Designing a minibinder for a Spirosomataceae nucleotidyltransferase

Target, a nucleotidyltransferase from Spirosomataceae: MHTRTINIIRNYFRNKPVRKAYIFGSYARNEQSKDSDLDILVDIDSNENVSLFEFGRMLEDLKELLKVDIDLVAEDGLSKHIKPFIDKDKILIYER

Starting binder: EEKKYFEQFKKRKKYQRKIYRLHYKFEYEIENGSSKEEISKVAEELLSTLIEYLAEFPPNYGDDPYLFKDLLDFLFSFRKRRR

Predicted complex (target, then binder):
């Protein structure tokens, strides 16, 4: 993962209701292909209400900034079956 | 078994990504005064995608489809009032 890409993501989240952001999946394992989505896990500030529109806006903004397909996942939306797989490989890239 | 859950998770996220993008586009076109035809086209694609998603992915997997159900109900009302 390029440092430039990480810095773009970090700068983007500074003014968002995001407490932490992680990379997971193939990009976190350095196993991505040309067609791989960039998987981003976010910890939303519990004091904030994030609407479906705002979530979609962040998704489209990041796609435009990074020029790759983005998968944006809220941490509290993870099932108990999936969370261990993500937690195993996730990499913290942003923390408020 | 664990591979099955992860494959199902990725398919679910692909649908969710499409739903988020279509919903954002829908609101954007309304805010920017797009034609009724353009708005209706996006609304129908979003509705179709939501129906497929909610039929295939039960809520017991920890994702929160509740907001999608509210959106589904809104889009049905939106479609009927335009007729």
């Amino acid at each position: 993962m390029h440092t430039r890409t990480i810095n773009i993501i970090r700068n983007y989240f500074r003014n968002k209701p995001v407490r932490k952001a992680y990379i997971f999946g193939s990009y976190a394992r350095n196993e991505q292909s040309k067609d791989s989505d960039l998987d981003i896990l976010v910890d939303i500030d519990s004091n904030e209400n994030v609407s479906l529109f705002e979530f979609g806006r962040m998704l489209e903004d990041l796609k435009e900034l990074l020029k790759v397909d983005i998968d944006l996942v809220a941490e509290d939306g993870l099932s108990k079956h999936i969370k261990p797989f993500i937690d195993k490989d996730k990499i913290l890239i942003y923390e408020r | 078994e664990e591979k099955k859950y992860f494959e199902q998770f990725k398919k679910r996220k692909k649908y969710q990504r499409k739903i988020y993008r279509l919903h954002y586009k829908f609101e954007y076109e309304i805010e920017n005064g797009s034609s009724k035809e353009e708005i209706s086209k996006v609304a129908e694609e979003l509705l179709s995608t939501l129906i497929e998603y909610l039929a295939e992915f039960p809520p017991n997997y920890g994702d929160d489809p509740y907001l999608f159900k509210d959106l589904l109900d809104f889009l049905f009302s939106f479609r009927k009032r335009r007729r």

Every structure and binding outcome here comes from prediction, and nothing has been measured.

1. F9->Y + R17->L + D63->T + L71->W is expected to hurt binding. The first two mutations sit in binder helix 1 and the others in helix 3. Neither the starting design nor this candidate docks convincingly, so contacts cannot explain the drop. The start remains the parent sequence.

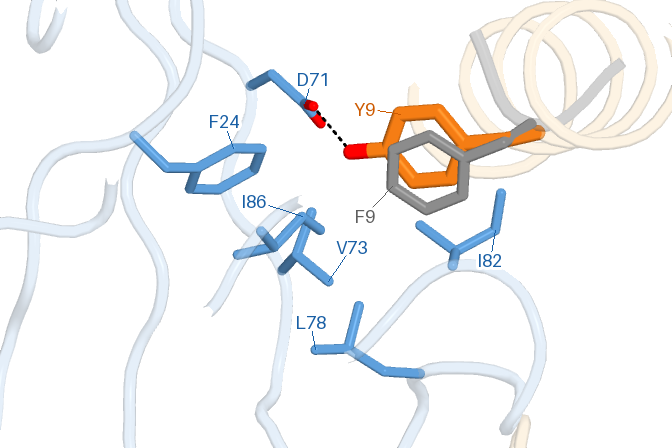
F9->Y near target F24, V73, L78, I82 and I86, with the old side chain gray, the new one orange and target residues blue. Here and below, any dashes link polar atoms that lie close in one sampled model; the description keeps to bonds found in a majority of the models.

2. R17->Y + Y24->L + L71->F is expected to be a weaker binder than the parent sequence. Helix 1 trades a positive charge for a ring at 17 and loses a ring at 24, while helix 3 gains one. The binding mode is still unresolved, leaving the cause open.

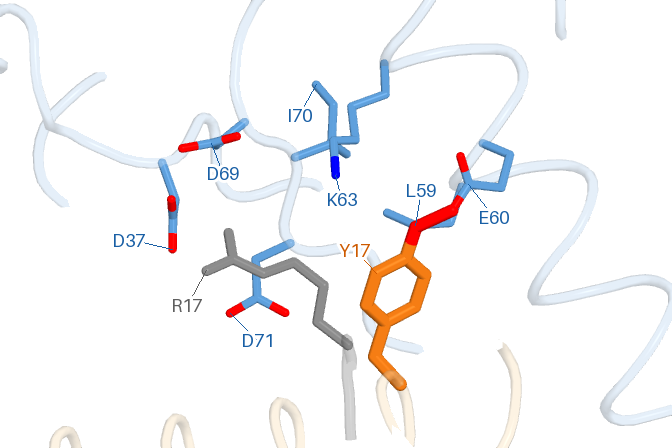
R17->Y with target D37, E60, D69 and D71 among the surrounding residues.

3. E2->W + F6->L + Y61->Q + D63->N is expected to make little difference. These mutations alter the start of helix 1, the loop before helix 3 and position 63 just beyond it. No reliable pose emerges, and the parent sequence stays.

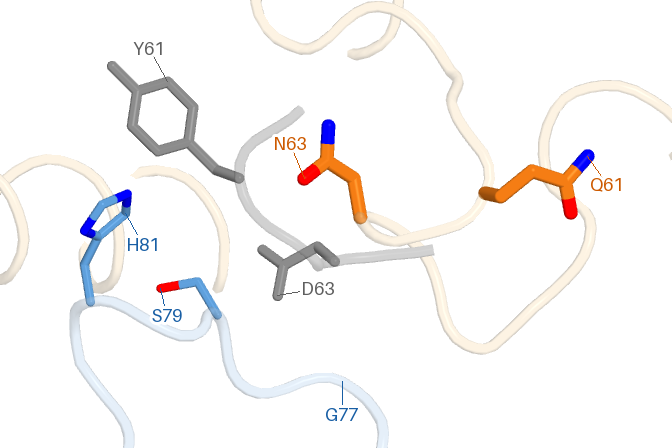
D63->N and Y61->Q beside target G77, S79 and H81.

4. With F9->D + R17->E + Y20->F + E27->N, binding is expected to weaken. All are in helix 1, where a ring becomes an acid and a positive charge is reversed. Without a trustworthy complex, none can be singled out.

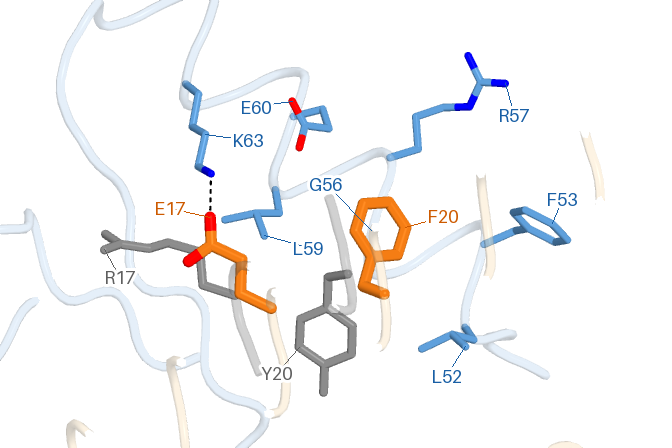
Y20->F and R17->E near target L52, G56, L59, E60 and K63.

5. H23->A + Y24->F + D63->R is expected to help greatly, and it becomes the parent sequence. A credible pose now appears. In helix 1, A23 rests against target L52 and F53, while F24 lies over target G56, R57 and E60. In helix 3, R63 makes a backbone-to-backbone hydrogen bond with target G77. A small nonpolar residue plausibly fits the hydrophobic patch better than histidine, and a target glycine leaves room for a ring, but the three mutations share the credit.

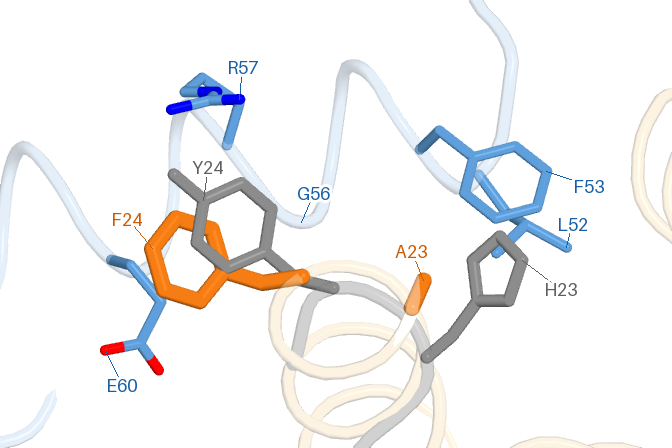
Y24->F and H23->A against target L52, F53, G56, R57 and E60.

6. E2->D + F6->L + L71->F + R82->L is expected to be a much stronger binder and takes over as the parent sequence. Early in helix 1, D2 gives up the contact E2 had with target F85, and L6 keeps F85 but no longer reaches target I82. In helix 3, F71 only grazes target L52 and F53, and position 82 has no lasting contact before or after. Binder E27 also leaves target F53. These contacts do not account for the gain.

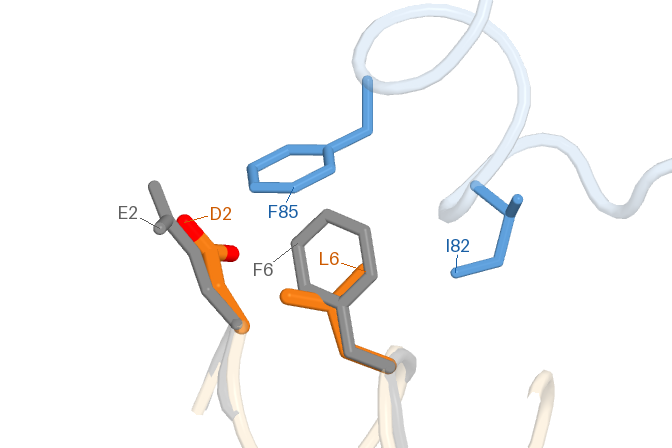
F6->L and E2->D beside target I82 and F85.

7. Y5->F + Y20->Q + Y61->A + G62->F is expected to hurt badly. In helix 1, F5 meets target H81 just as Y5 does. Q20 keeps target F55 and hydrogen bonds to the backbone of target L72, but loses the tyrosine's packing on target L59. In the loop, A61 lets go of target G77 and S79, and F62 lacks the glycine's backbone bond to target D76. A polar residue on a hydrophobic surface and a less flexible loop are both plausible costs.

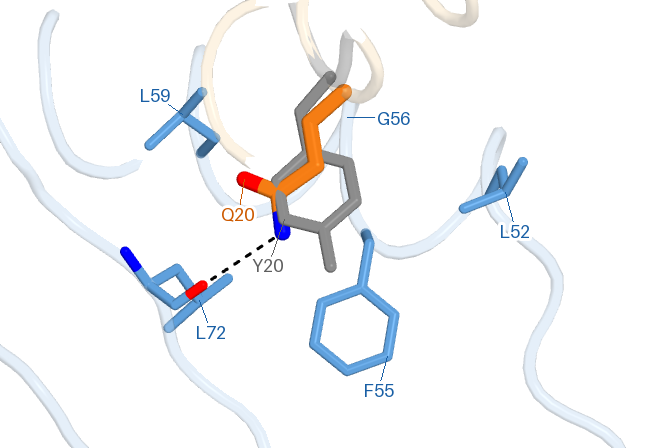
Y20->Q among target L52, F55, G56, L59 and L72.

8. R17->I + R63->K + L67->Y is expected to be a far weaker binder. I17 in helix 1 touches target L59 and D71 but cannot replace the arginine's salt bridges to target D37 and D71. In helix 3, K63 loses the hydrogen bonds to target N49 and the target V50 backbone, and Y67 loses the leucine's contact with target L52. Leaving those acids without their partner probably matters, though the whole pose shifts, which blurs the attribution.

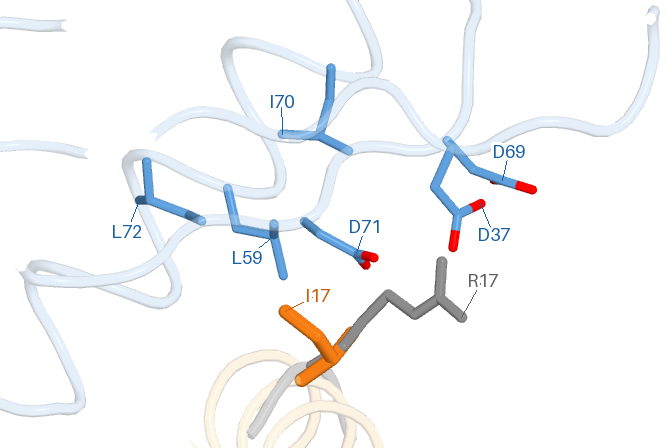
R17->I near target D37, L59, D69 and D71.

9. E1->S + R21->S + Y61->A + F71->G is expected to help and is carried forward as the parent sequence. In helix 1, R21 sits close to the like charge of target K63, whereas S21 hydrogen bonds to target E60, so relief of repulsion is a reasonable explanation. Position 1 stays off the target, G71 just brushes target L52, and A61 swaps packing on target G77 and S79 for a light touch on that loop. Binder F9 gains target V73, and binder I19 and Y20 gain target L52. Since Y61->A also appears in candidate 7, it is unlikely to explain that loss alone.

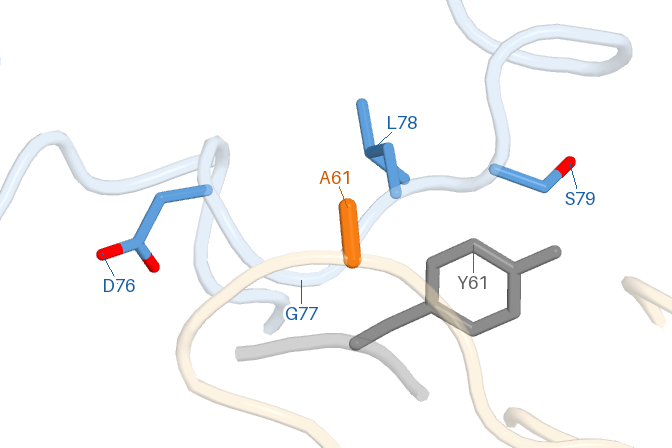
Y61->A beside target D76, G77, L78 and S79.

10. For F9->L + Q16->M + Y20->P + A61->K, binding is expected to be much weaker. The model no longer finds a dependable pose. In the parent sequence, F9 nestles among target F24, V73, L78, I82 and I86, and Y20 covers target L52, F55 and L59, while Q16 and A61 make only glancing contact. Removing both rings probably strips away important hydrophobic packing, and proline may also distort helix 1.

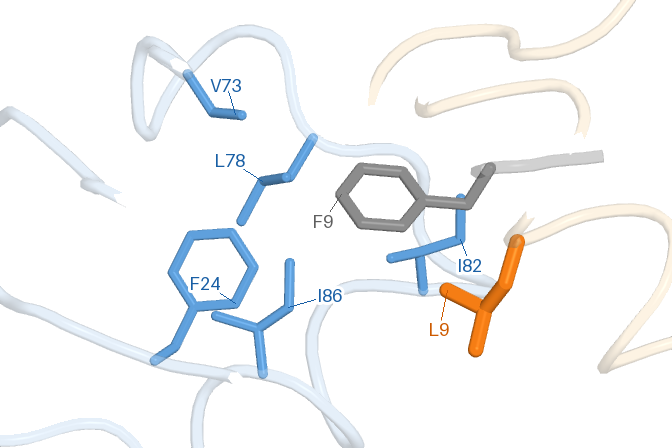
F9->L among target F24, V73, L78, I82 and I86.

11. Y5->F + S40->L + F74->Y is expected to leave binding about the same, so the parent sequence stands. The ring at 5 still meets target H81, and the ring at 74 in helix 3 still meets target F53, suggesting that a hydroxyl matters little at either. Position 40 in helix 2 remains outside the interface.

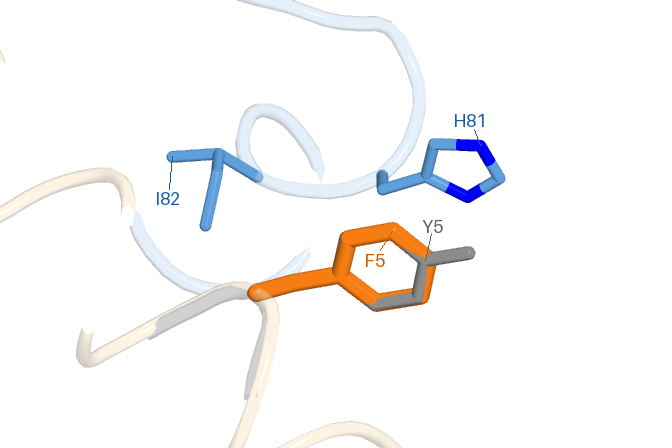
Y5->F next to target H81 and I82.

12. A23->M + F24->W + F26->R is expected to hurt severely. Along helix 1, M23 retains target L52 but loses target F53, and R26 abandons the phenylalanine's packing on F53. W24 adds F53 to its existing neighbors, yet binder E27 loses its salt bridge to target R57, and binder I19 and L50 come off target L52. Extra bulk may be prying open a snug patch, with a charge replacing one of its hydrophobic partners.

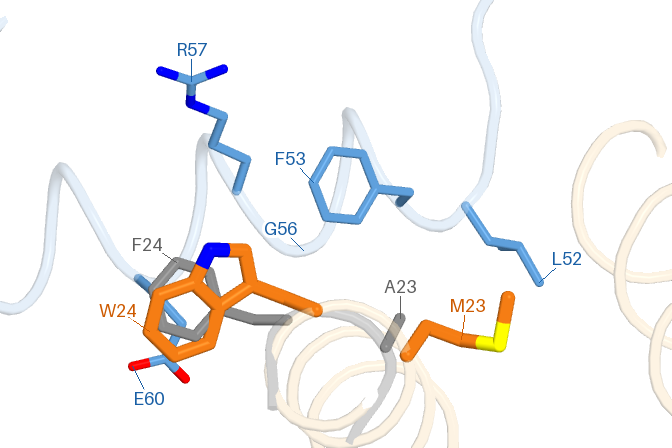
F24->W and A23->M against target L52, F53, G56, R57 and E60.

13. D2->E + E27->S + N60->P + R63->N is expected to be a weaker binder. Either acid at position 2 touches target F85, but S27 forfeits the salt bridge to target R57. In the loop, P60 loses the asparagine's hydrogen bond to the target G77 backbone and its packing on target L78 and S79. R63 in the parent sequence lies along target I44 and F55 and holds target D76 by both a salt bridge and a backbone bond, whereas the shorter, neutral N63 only skims the target loop. Binder E31 picks up target R57, apparently without making up for these losses.

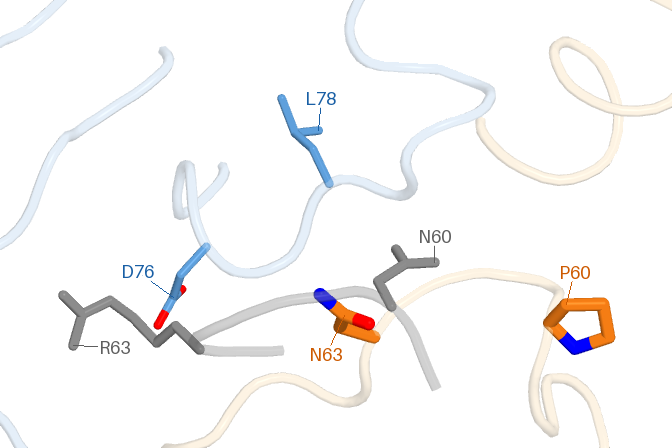
R63->N and N60->P near target D76 and L78, with the old binder laid onto the new pose.

14. A much weaker binder is expected from I19->V + Y20->Q + A61->F + L67->I. V19 still reaches target L52, but Q20 loses it, despite touching target F55, G56 and L59 and bonding to the target L72 backbone. F61 finds no stable partner, binder N60 detaches from the target loop, and I67 keeps target L52 while losing S51 and F55. As in candidate 7, the extra hydrogen bond seems a poor trade for the ring at 20, although that mutation is not isolated.

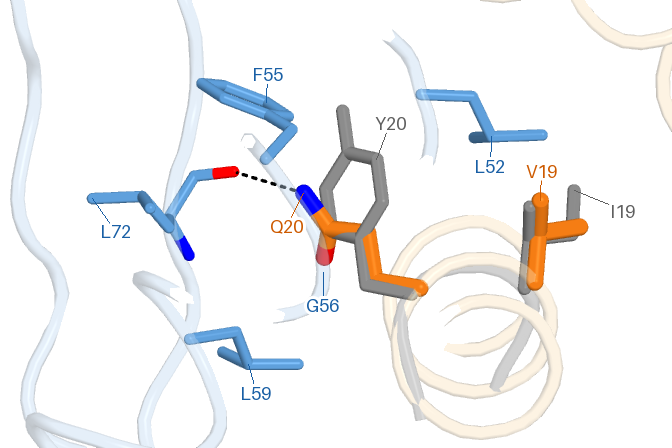
Y20->Q and I19->V near target L52, F55, G56, L59 and L72.

15. R17->K + A23->L + F26->Y + E27->R is expected to hurt considerably. K17 keeps the salt bridge to target D37 but not D71, perhaps because lysine cannot span the acids as arginine's broad head does. L23 still meets target L52 and F53, but Y26 hardly touches F53, and R27 puts a positive charge where glutamate paired with target R57. Binder I19 and L50 again leave target L52, as in candidate 12, which hints at crowding from a larger residue at 23.

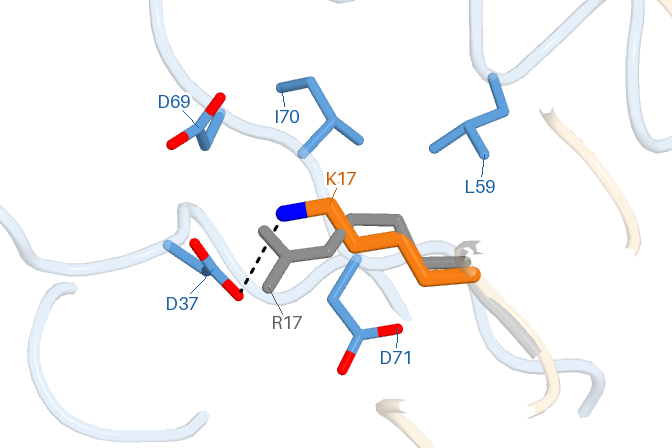
R17->K near target D37, L59, D69, I70 and D71.

16. With Y5->F + Y20->E + E27->D + F68->M, the candidate is expected to be a far weaker binder. F5 keeps target H81, and M68 in helix 3 keeps target L52. E20 touches target F55 and G56 but loses L52 and L59, placing a charge on a hydrophobic surface. D27 retains its charge but not the salt bridge to target R57, probably for lack of reach. Since Y5->F is tolerated in candidate 11, positions 20 and 27 are the likelier causes.

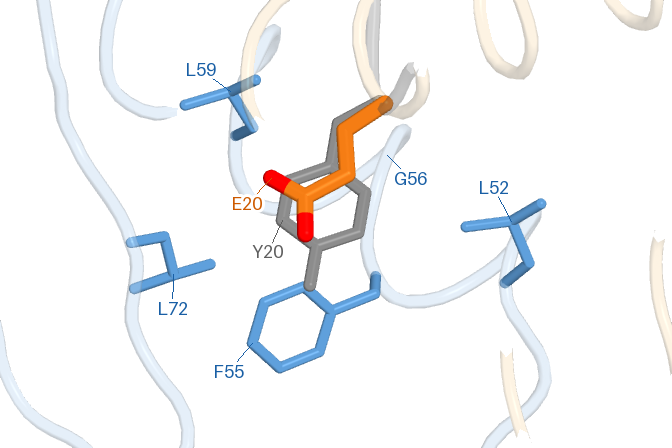
Y20->E among target L52, F55, G56, L59 and L72.

17. Y5->F + Q16->A + T49->N + L67->A is expected to neither help nor hurt appreciably, and the parent sequence is kept. F5 stays on target H81, A16 drops a faint contact with target L72 and V73, and binder position 49 in helix 2 remains clear of the target. A67 holds target L52 while giving up S51 and F55. That packing looks dispensable, so its loss is an unlikely explanation for candidate 14.

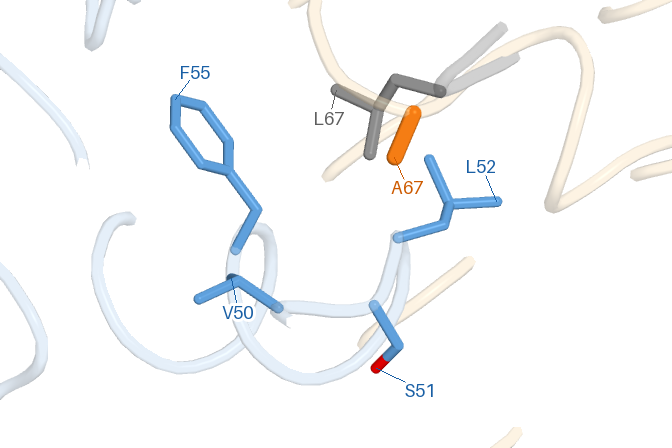
L67->A beside target V50, S51, L52 and F55.

The best design is candidate 9, which accumulates the mutations of candidates 5, 6 and 9. It has a confidently modelled interface and is expected to be a much stronger binder than the start.

Final binder: SDKKYLEQFKKRKKYQRKIYSLAFKFEYEIENGSSKEEISKVAEELLSTLIEYLAEFPPNAGRDPYLFKDGLDFLFSFRKRLR

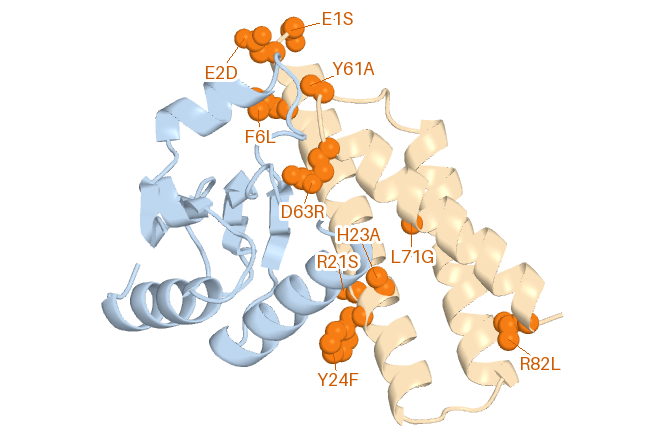
The whole final complex, with the target pale blue, the binder pale orange and side chains that differ from the start as orange spheres.

The predictions favor a binder whose helix 1 covers two hydrophobic patches on this target, though mutations always come in groups, so each position's role is an inference. One patch, around target V73, L78, I82 and I86, takes binder F9. The other, around target L52, F53, F55 and L59, takes an aromatic Y20, a small A23 and F26, with binder F24 lying over target G56. Binder I19, L50, L67, F68 and F74 add packing around target L52 and F53.

Around those patches, the predictions favor matched charges with enough reach: binder K13 for target D39 and D71, binder R17 for target D37 and D71, binder E27 for target R57, and binder R63 for target D76. A small polar residue at binder 21 suits target E60, and binder N60 holds the target loop at G77. Either ring seems acceptable at binder 5 and 74, as does alanine at 16 and 67.

The models argue against polar, charged or helix-breaking residues at binder 20, extra bulk at 23, and giving up the phenylalanines at 9 and 26. They also disfavor shortening, neutralizing or reversing the salt-bridge partners at 17, 27 and 63, and placing a positive charge near target K63.